The target was RsbW, a serine/threonine-protein kinase from Pseudomonadota. The site lay mostly on two helical segments, one rich in acidic residues and the other bearing leucines and a tyrosine, together with adjoining loops. The binder was an antibody Fv.

Target sequence: MLIRLIVPGEYARVEDLNASLEAVLNRHGMARAIRDDVRLIVEELASNAIDYGGEPAAGTAQHELSVDISIEDGLLHLEFRDTGAPFDPLSAPEPDIDADIRDRAIGGLGVYLIRQLAHRIAYQRIDACNVLRVSLRIPQPESEP

Starting Fv: VH: QVQLVQSGAEVKKPGSSVKVSCKASGGRSRKLAVSWVRQAPGQGLEWMGWIILGRSMKNYAQKFQGRVIITADESSNTAYMELNSLKSEDTAVYYCAKIQVLGDPGDPDDEGVALSIWGQGTMVTVSS VL: DIVLTQTPLSLPVSLGDQASISCRSSQSVLDIYGDNNFHWYLQKPGQSPKLLIYKVSNRFSGVPDRFSGSGSGTDFTLKISRVEAEDLGVYFCSQIIKVFQITFGAGTKLELK

Predicted structure:
């Protein structure tokens, strides 16, 4: 495991999370393209968790977000967790759809972006946490650019 | 229904800059995404870049990298496109358009992305 | 990069004619970003472009059923069963590639003979 980060589920903390991830990935030699992909994925997943997570259950800690990064077999594995109410972003429609019902978009823009970038993506509700697992291909150098 | 209203026509000298605005109204979304497309007189459509207002995420076409700056003001639901070092070949109508996902949610084989709603266009004329 | 080649570039018609417009992709879109990102736009004289057909064959809201799209992979076709005066203008095909980057065809001008 390369890093595990935990922050309160607040918009102000998302940039702290991304800045820390950027620094760690850069220190481990990850190319800018994959670092940018991670930032985009984390911003979308964090935004969903904050917008749709609701209140934590009574007697629990405040809403938390966590990100685990690991590298294995040429893949970057990202696990995003939040302690909010159950919410599967892979199945949900975009919540701020325009009023014109005939033209209403059904899929979320951010989820569409994540699917374009990910090698694999899966959602699971585990132990009162939403868990989203994303893998990205790490580009291999073939010959000198 | 979202509507995109752009700023008025501009006449500019070579070497100067232009900043076109695109205000979204009639709807509300923190995740509104806007693409910029231009059309020179009698020519086709040319993509310039996009921005997602609520996240300040943006991307530029390689042709415009270094000359275009796309920004947004989330509080006013307004996107901006600034083009620097103007030349006569930059004379065009500049459009903003909403990026929208269409298809059944959660079915990756059915989802696609399109420019669903376009602004009225802003004529920018670059002449000496 | 994907290049979209439209034919014809100009299509003179009489009202009531059937019209057919082709768009050819330099690479199979199935190998890259899929048919779901292939669309047609219409720009009527003096107006902004408008989405006409999305995901190859689906009519956007308000588009009459005389418009149909078909195709897959490298070859796509837009057909108008009976041309009306309001159909005149320039038709553009488009493909969206990774992270909302857009390629347009050069356009086909549908005009009266």
């Amino acid at each position: 495991m390369l890093i595990r980060l935990i922050v309160p589920g607040e918009y102000a903390r998302v940039e702290d999370l991304n800045a820390s991830l950027e620094a760690v990935l850069n220190r481990h030699g990850m190319a800018r393209a994959i670092r940018d992909d991670v930032r985009l994925i984390v911003e979308e997943l964090a935004s969903n968790a904050i917008d749709y997570g609701g209140e934590p259950a009574a007697g629990t800690a405040q809403h938390e977000l966590s990100v685990d990064i690991s590298i294995e077999d040429g893949l970057l594995h990202l696990e995003f967790r939040d302690t909010g109410a159950p919410f599967d972003p892979l199945s949900a429609p975009e919540p701020d759809i325009d009023a014109d019902i005939r033209d209403r978009a059904i899929g979320g823009l951010g989820v569409y972006l994540i699917r374009q970038l990910a090698h694999r993506i899966a959602y699971q509700r585990i132990d009162a946490c939403n868990v989203l697992r994303v893998s990205l291909r790490i580009p291999q150098p073939e010959s000198e650019p | 229904q979202v509507q995109l209203v752009q700023s008025g026509a501009e006449v500019k000298k070579p070497g100067s800059s232009v900043k076109v605005s695109c205000k979204a109204s009639g709807g509300r979304s923190r995740k509104l995404a806007v693409s910029w497309v231009r059309q020179a007189p009698g020519q086709g459509l040319e993509w310039m870049g996009w921005i997602i207002l609520g996240r300040s995420m943006k991307n530029y076409a390689q042709k415009f990298q270094g000359r275009v700056i796309i920004t947004a003001d989330e509080s006013s639901n307004t996107a901006y496109m600034e083009l620097n070092s103007l030349k006569s070949e930059d004379t065009a109508v500049y459009y903003c358009a909403k990026i929208q996902v269409l298809g059944d949610p959660g079915d990756p084989d059915d989802e696609g992305v399109a420019l669903s709603i376009w602004g009225q266009g802003t004529m920018v004329t670059v002449s000496s | 990069d994907i290049v979209l080649t439209q034919t014809p570039l100009s299509l003179p018609v009489s009202l009531g004619d059937q019209a057919s417009i082709s768009c050819r992709s330099s690479q199979s879109v199935l190998d890259i970003y899929g048919d779901n990102n292939f669309h047609w736009y219409l720009q009527k004289p003096g107006q902004s472009p408008k989405l006409l057909i999305y995901k190859v064959s689906n009519r956007f809201s308000g588009v009459p059923d005389r418009f149909s799209g078909s195709g897959s992979g490298t070859d796509f076709t837009l057909k108008i069963s009976r041309v009306e005066a309001e159909d005149l203008g320039v038709y553009f095909c488009s493909q969206i590639i990774k992270v909302f980057q857009i390629t347009f065809g050069a356009g086909t001008k549908l005009e009266l003979k």

All interfaces were computer models, and the effects on binding were predicted from those models without experimental measurement. Residues are numbered sequentially along each chain, not by an antibody scheme. Binder residues carry the prefix HC (heavy chain) or LC (light chain), and unprefixed residues belong to the target. Each variant was built on and compared with the baseline, the best design up to that point.

In the starting model, HC Lys31 and HC Arg55 formed salt bridges with Glu44, while HC Val101 and LC Phe100 rested against Leu109 and Tyr112.

HC M57Y, in CDR-H2, increased predicted affinity. The methionine had contacted only Leu40. The tyrosine kept that contact, extended to Glu43 and hydrogen-bonded to Glu44, suggesting that a ring tipped with a hydroxyl suited a surface where leucine adjoins carboxylates. Elsewhere, HC Ile99 gained contact with Leu109, and HC Lys31 lost its hydrogen bond to Asn48. This variant became the baseline.

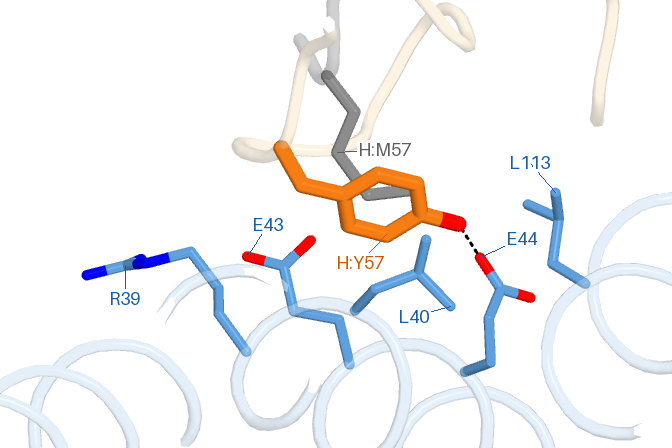
HC M57Y near Leu40, Glu43 and Glu44, with the old side chain gray, the new one orange and target residues blue. The close-ups each come from a single predicted structure, whose polar contacts are dashed; the text counts only contacts that most of the models share.

HC I99H + HC L102R + LC F60W gave a much poorer predicted binder. In the baseline, HC Ile99 lay against Leu109, HC Leu102 grazed Ala105, and LC Phe60 contacted Asp103. The variant could not be placed on the target with confidence, so its contacts were unknown. Making two aliphatic CDR-H3 residues polar may have been costly, but the three effects could not be separated.

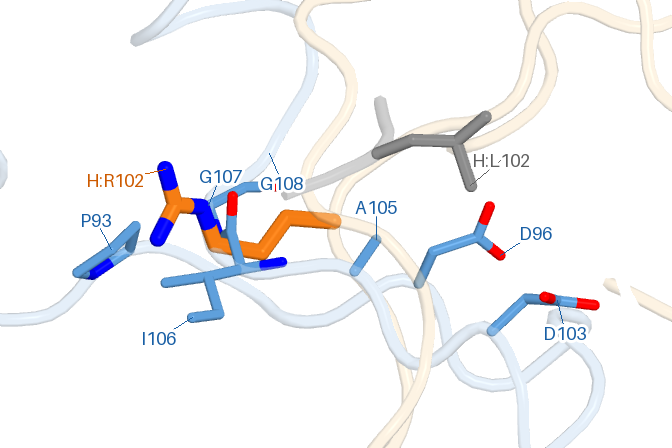
HC L102R near Asp103, Ala105 and Ile106, with the variant superimposed on the baseline pose.

LC Y54F left predicted affinity essentially unchanged. Neither residue at this framework position made lasting contact with the target, so the hydroxyl appeared dispensable. The baseline was retained, as it was after every neutral or unfavorable result.

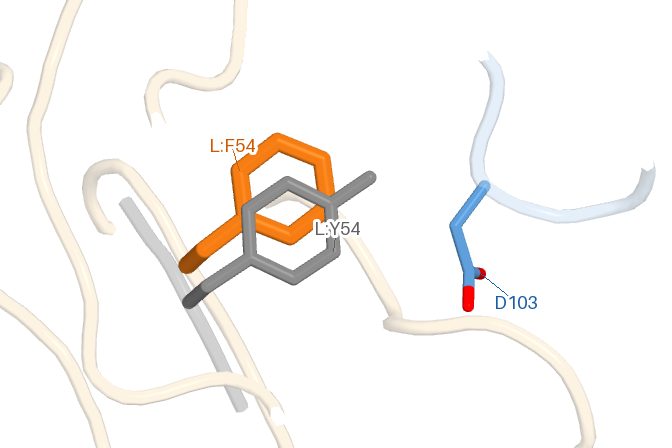
LC Y54F and the target's Asp103.

HC S29D + HC R30Q + HC K31G, in CDR-H1, had little effect on predicted binding. HC position 29 stayed off the target, and HC position 30 traded marginal contacts with Tyr11 and Asp51 for one with Tyr52. Glycine removed the salt bridge that HC Lys31 made with Glu94 in this baseline. The Fv shifted and HC Arg55 gained contact with Glu43, which may have offset the loss.

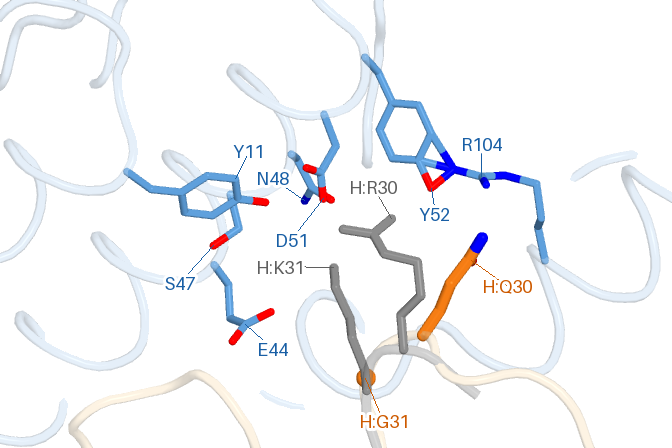
HC R30Q + HC K31G among Tyr11, Glu44, Asn48, Asp51 and Tyr52.

With LC Y33F, in CDR-L1, predicted affinity stayed about the same. Either ring lay against Gln116, so that contact did not need the hydroxyl. New contacts elsewhere, including a restored hydrogen bond from HC Lys31 to Asn48, brought no net benefit.

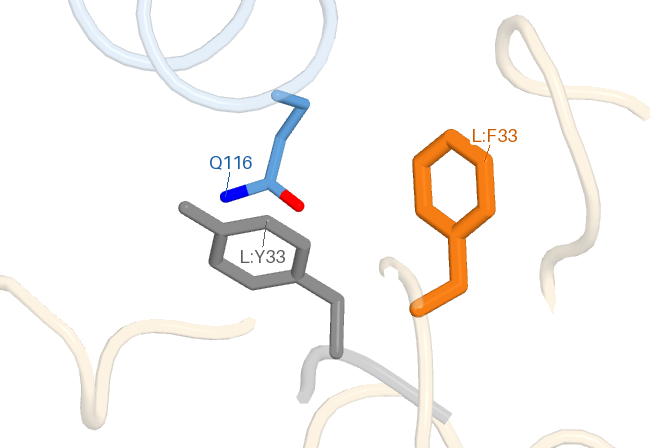
LC Y33F beside Gln116, with the baseline binder superimposed on the new pose.

HC V101T, in CDR-H3, produced a comparable predicted binder. Threonine has nearly the same branched shape as valine and preserved the contacts with Leu109 and Tyr112. Shape may have mattered more here than a wholly nonpolar surface.

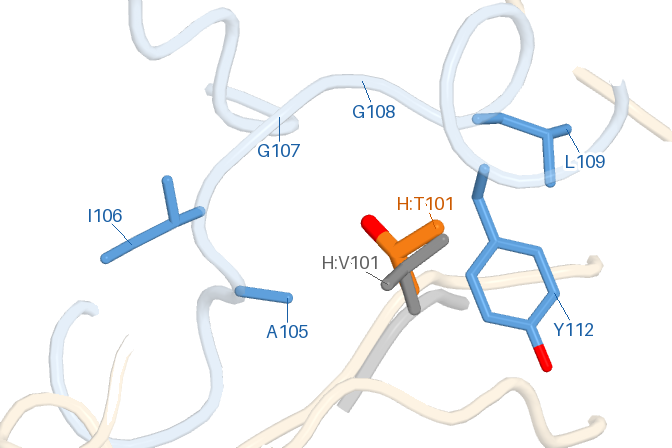
HC V101T near Leu109 and Tyr112.

HC D109L made no appreciable difference to predicted affinity. Neither side chain at this CDR-H3 position engaged the target consistently, so the added hydrophobic group had no evident partner.

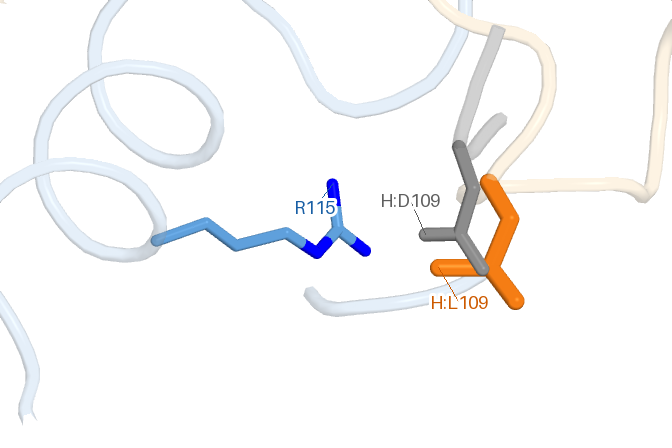
HC D109L and the target's Arg115.

HC G112N, also in CDR-H3, was neutral for predicted binding. The glycine had only brushed Tyr112, and the asparagine made no persistent contact. A shift of the Fv brought HC Lys31 to Asn48 and HC Arg55 to Glu43 without a net gain.

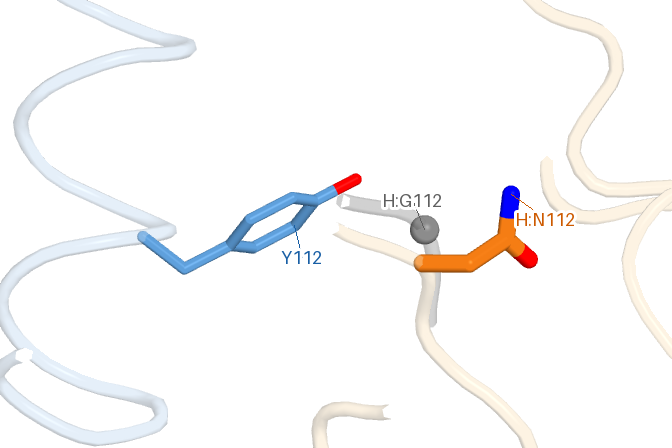
HC G112N and the target's Tyr112.

After LC F60M, in CDR-L2, predicted affinity was much as before. The phenylalanine had contacted Asp103, whereas the methionine met Ile101 in a shifted pose. One loop contact apparently substituted for another.

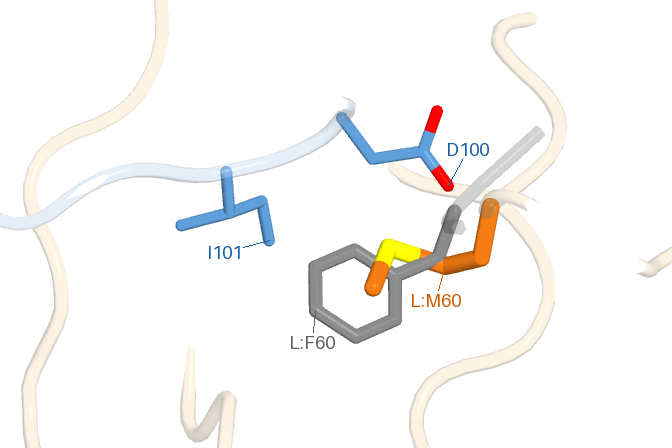
LC F60M near Asp100 and Ile101, with the baseline binder superimposed on the new pose.

LC Y33N gave a predicted binder on a par with the baseline. The ring's contact with Gln116 gave way to glancing contacts with Tyr112 and Gln116. Together with the phenylalanine result, this suggested that the position contributed little in this baseline.

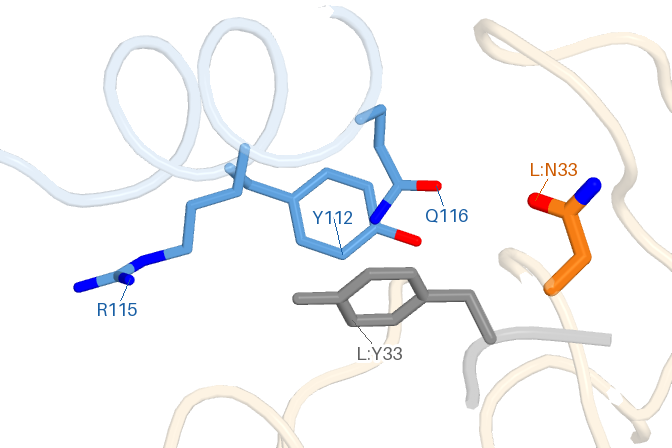
LC Y33N near Tyr112, Arg115 and Gln116.

HC G27E, in CDR-H1, yielded a better predicted binder. The glycine had lightly contacted Asp98, and the glutamate had no stable partner on the target, so the contacts did not explain the gain. The binding orientation changed, possibly because replacing a flexible glycine altered the loop. The replacement was carried forward with HC M57Y.

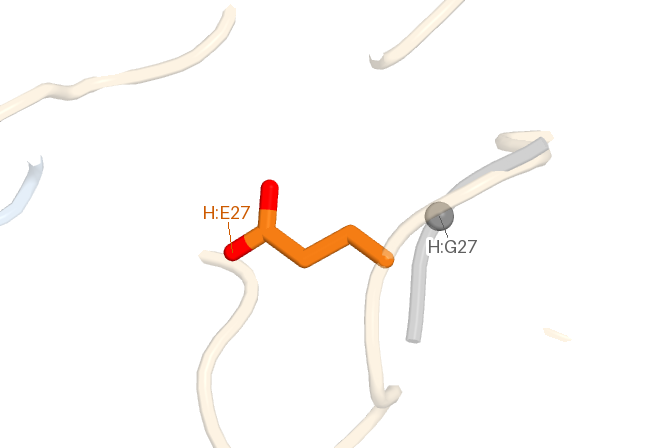
HC G27E, with the baseline binder superimposed on the new pose and no target residue close enough to be drawn.

Predicted affinity increased with HC R28K + HC R55Y + LC S61E. HC position 28 and LC position 61 were off the target before and after. HC Arg55 had formed a salt bridge with Glu44, whereas the tyrosine hydrogen-bonded to Glu44 and spread across Leu40, Glu43 and Glu44. As the Fv moved, HC Ser56 lost hydrogen bonds to Arg39 and Glu43, but HC Arg30 paired with Glu43, and HC Lys31 engaged Glu44 and Asn48.

The tyrosine plausibly added surface coverage while the CDR-H1 residues took over charge pairing, although no variant isolated its contribution. All three replacements entered the baseline.

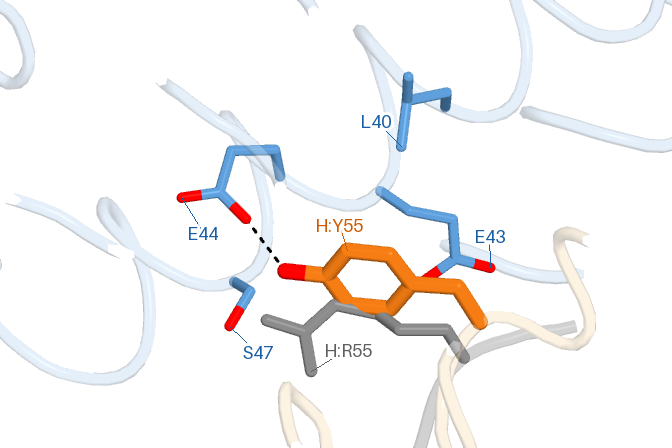
HC R55Y beside Leu40, Glu43, Glu44 and Ser47.

HC R30L + HC Y55N + HC D104Q decreased predicted affinity. Leucine lost the contact with Tyr11 and the salt bridge with Glu43 that HC Arg30 had made. HC Asn55 offered a hydrogen bond to Glu43 in place of the tyrosine's broad coverage, and HC position 104, previously free, only skimmed Ala92. In the altered pose, hydrogen bonds from LC Asp31 to Tyr112 and from the LC Ile32 backbone to Gln116 also disappeared. A weaker hold on the acidic helix was a likely cause, though no single replacement could be blamed.

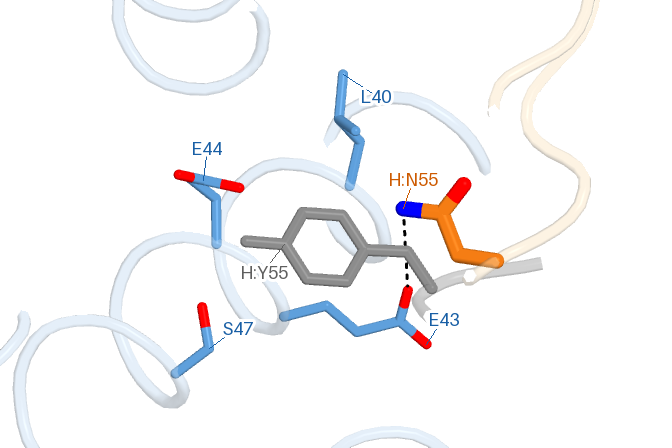
HC Y55N beside Leu40, Glu43, Glu44 and Ser47.

HC Y57R made the Fv a poorer predicted binder. In this baseline, the tyrosine lay over Asp36 and Leu40 and hydrogen-bonded to Asp37. Arginine kept the Leu40 contact and formed a salt bridge with Asp37, but lost Asp36. The Fv also moved, separating HC Arg30 from Glu43, HC Lys31 from Asn48 and HC Trp50 from Leu113. Tyrosine had now outperformed both methionine and arginine, suggesting that a rigid ring with a hydroxyl fitted better than a flexible chain, even one of complementary charge.

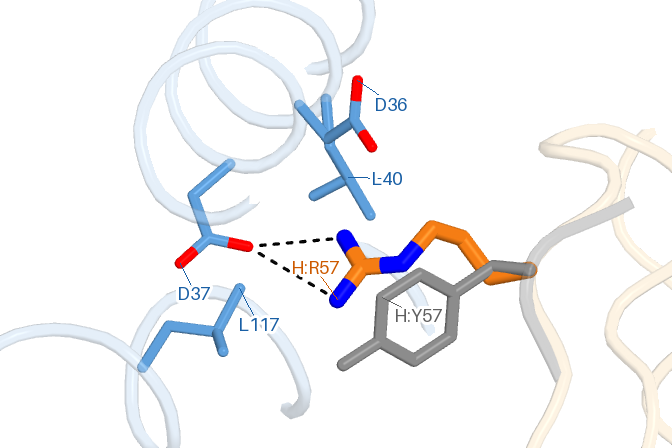
HC Y57R near Asp36, Asp37 and Leu40, with the baseline binder superimposed on the new pose.

With HC I52V + HC Y55G + LC D31W, predicted affinity decreased sharply. The shorter valine scarcely reached Leu109, which HC Ile52 had contacted. Glycine reduced the extensive contacts of HC Tyr55 to a slight one with Glu43, and tryptophan lost the hydrogen bond from LC Asp31 to Tyr112 without finding another partner. The displaced Fv also lost contacts with Asp36 and Arg115 and its salt bridge with Glu43. The decline probably reflected losses on both helices, but could not be apportioned among the replacements.

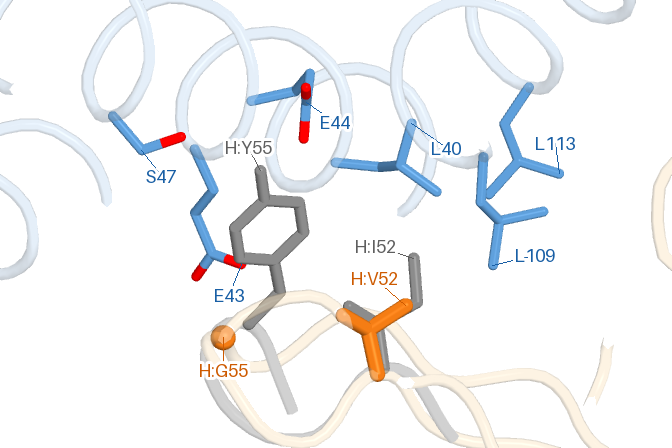
HC Y55G + HC I52V near Leu40, Glu43, Glu44, Leu109 and Leu113.

HC G103Y, in CDR-H3, scarcely altered predicted affinity. Where glycine had grazed Arg104, tyrosine lay against Arg102 and Arg104 and hydrogen-bonded to the latter. HC Pro108 also reached Ala92. However, the pose changed and the CDR-L1 hydrogen bonds to Tyr112 and Gln116 were lost, perhaps cancelling these gains.

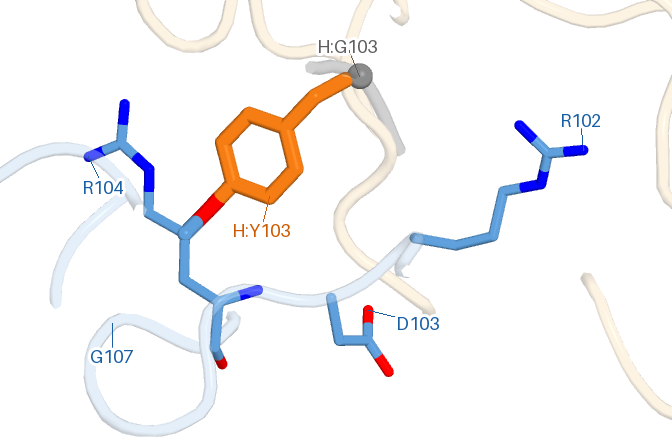
HC G103Y beside Arg102, Asp103 and Arg104.

The best design overall carried HC G27E + HC R28K + HC R55Y + HC M57Y + LC S61E. It was a far better predicted binder than the starting Fv, although its interface was modelled with only moderate confidence.

Final Fv: VH: QVQLVQSGAEVKKPGSSVKVSCKASGEKSRKLAVSWVRQAPGQGLEWMGWIILGYSYKNYAQKFQGRVIITADESSNTAYMELNSLKSEDTAVYYCAKIQVLGDPGDPDDEGVALSIWGQGTMVTVSS VL: DIVLTQTPLSLPVSLGDQASISCRSSQSVLDIYGDNNFHWYLQKPGQSPKLLIYKVSNRFEGVPDRFSGSGSGTDFTLKISRVEAEDLGVYFCSQIIKVFQITFGAGTKLELK

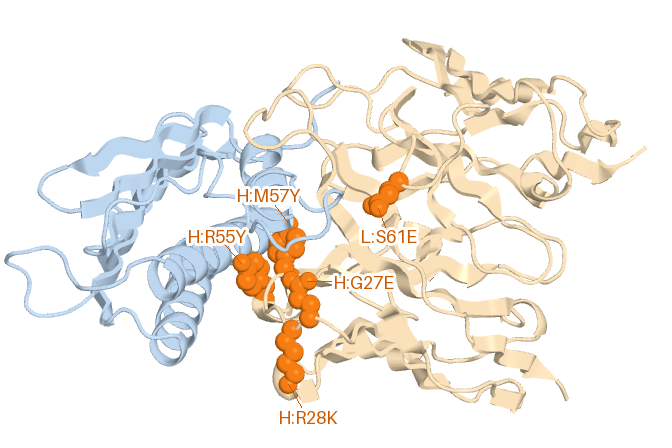
The final complex, with the target pale blue, the binder pale orange and side chains that differ from the start as orange spheres.

On the acidic helix, the predictions favored tyrosine at HC position 57 and, less directly, at HC position 55. The rings covered Leu40 and hydrogen-bonded to Asp37 and Glu44, respectively. HC Arg30 and HC Lys31 supplied positive charge to Glu43 and Glu44, although an earlier baseline had tolerated their loss. Glutamate at HC position 27 was favored for reasons that remained unclear.

On the other helix, the preferred model placed hydrophobic side chains against Leu109, Leu113 and Leu117, through HC Trp50, HC Ile52, HC Ile99, HC Val101, HC Val113, LC Val99 and LC Phe100. Polar groups in CDR-L1, including LC Asp31 and LC Asn37 at Tyr112, provided hydrogen bonds along its edge. Several of these positions were never varied.

The predictions argued against arginine at HC position 57 and against combinations that shrank HC Tyr55 or put polar residues at HC positions 99 and 102. Added contacts with the target's loops brought no predicted advantage, and the favored arrangement kept both helices engaged at once.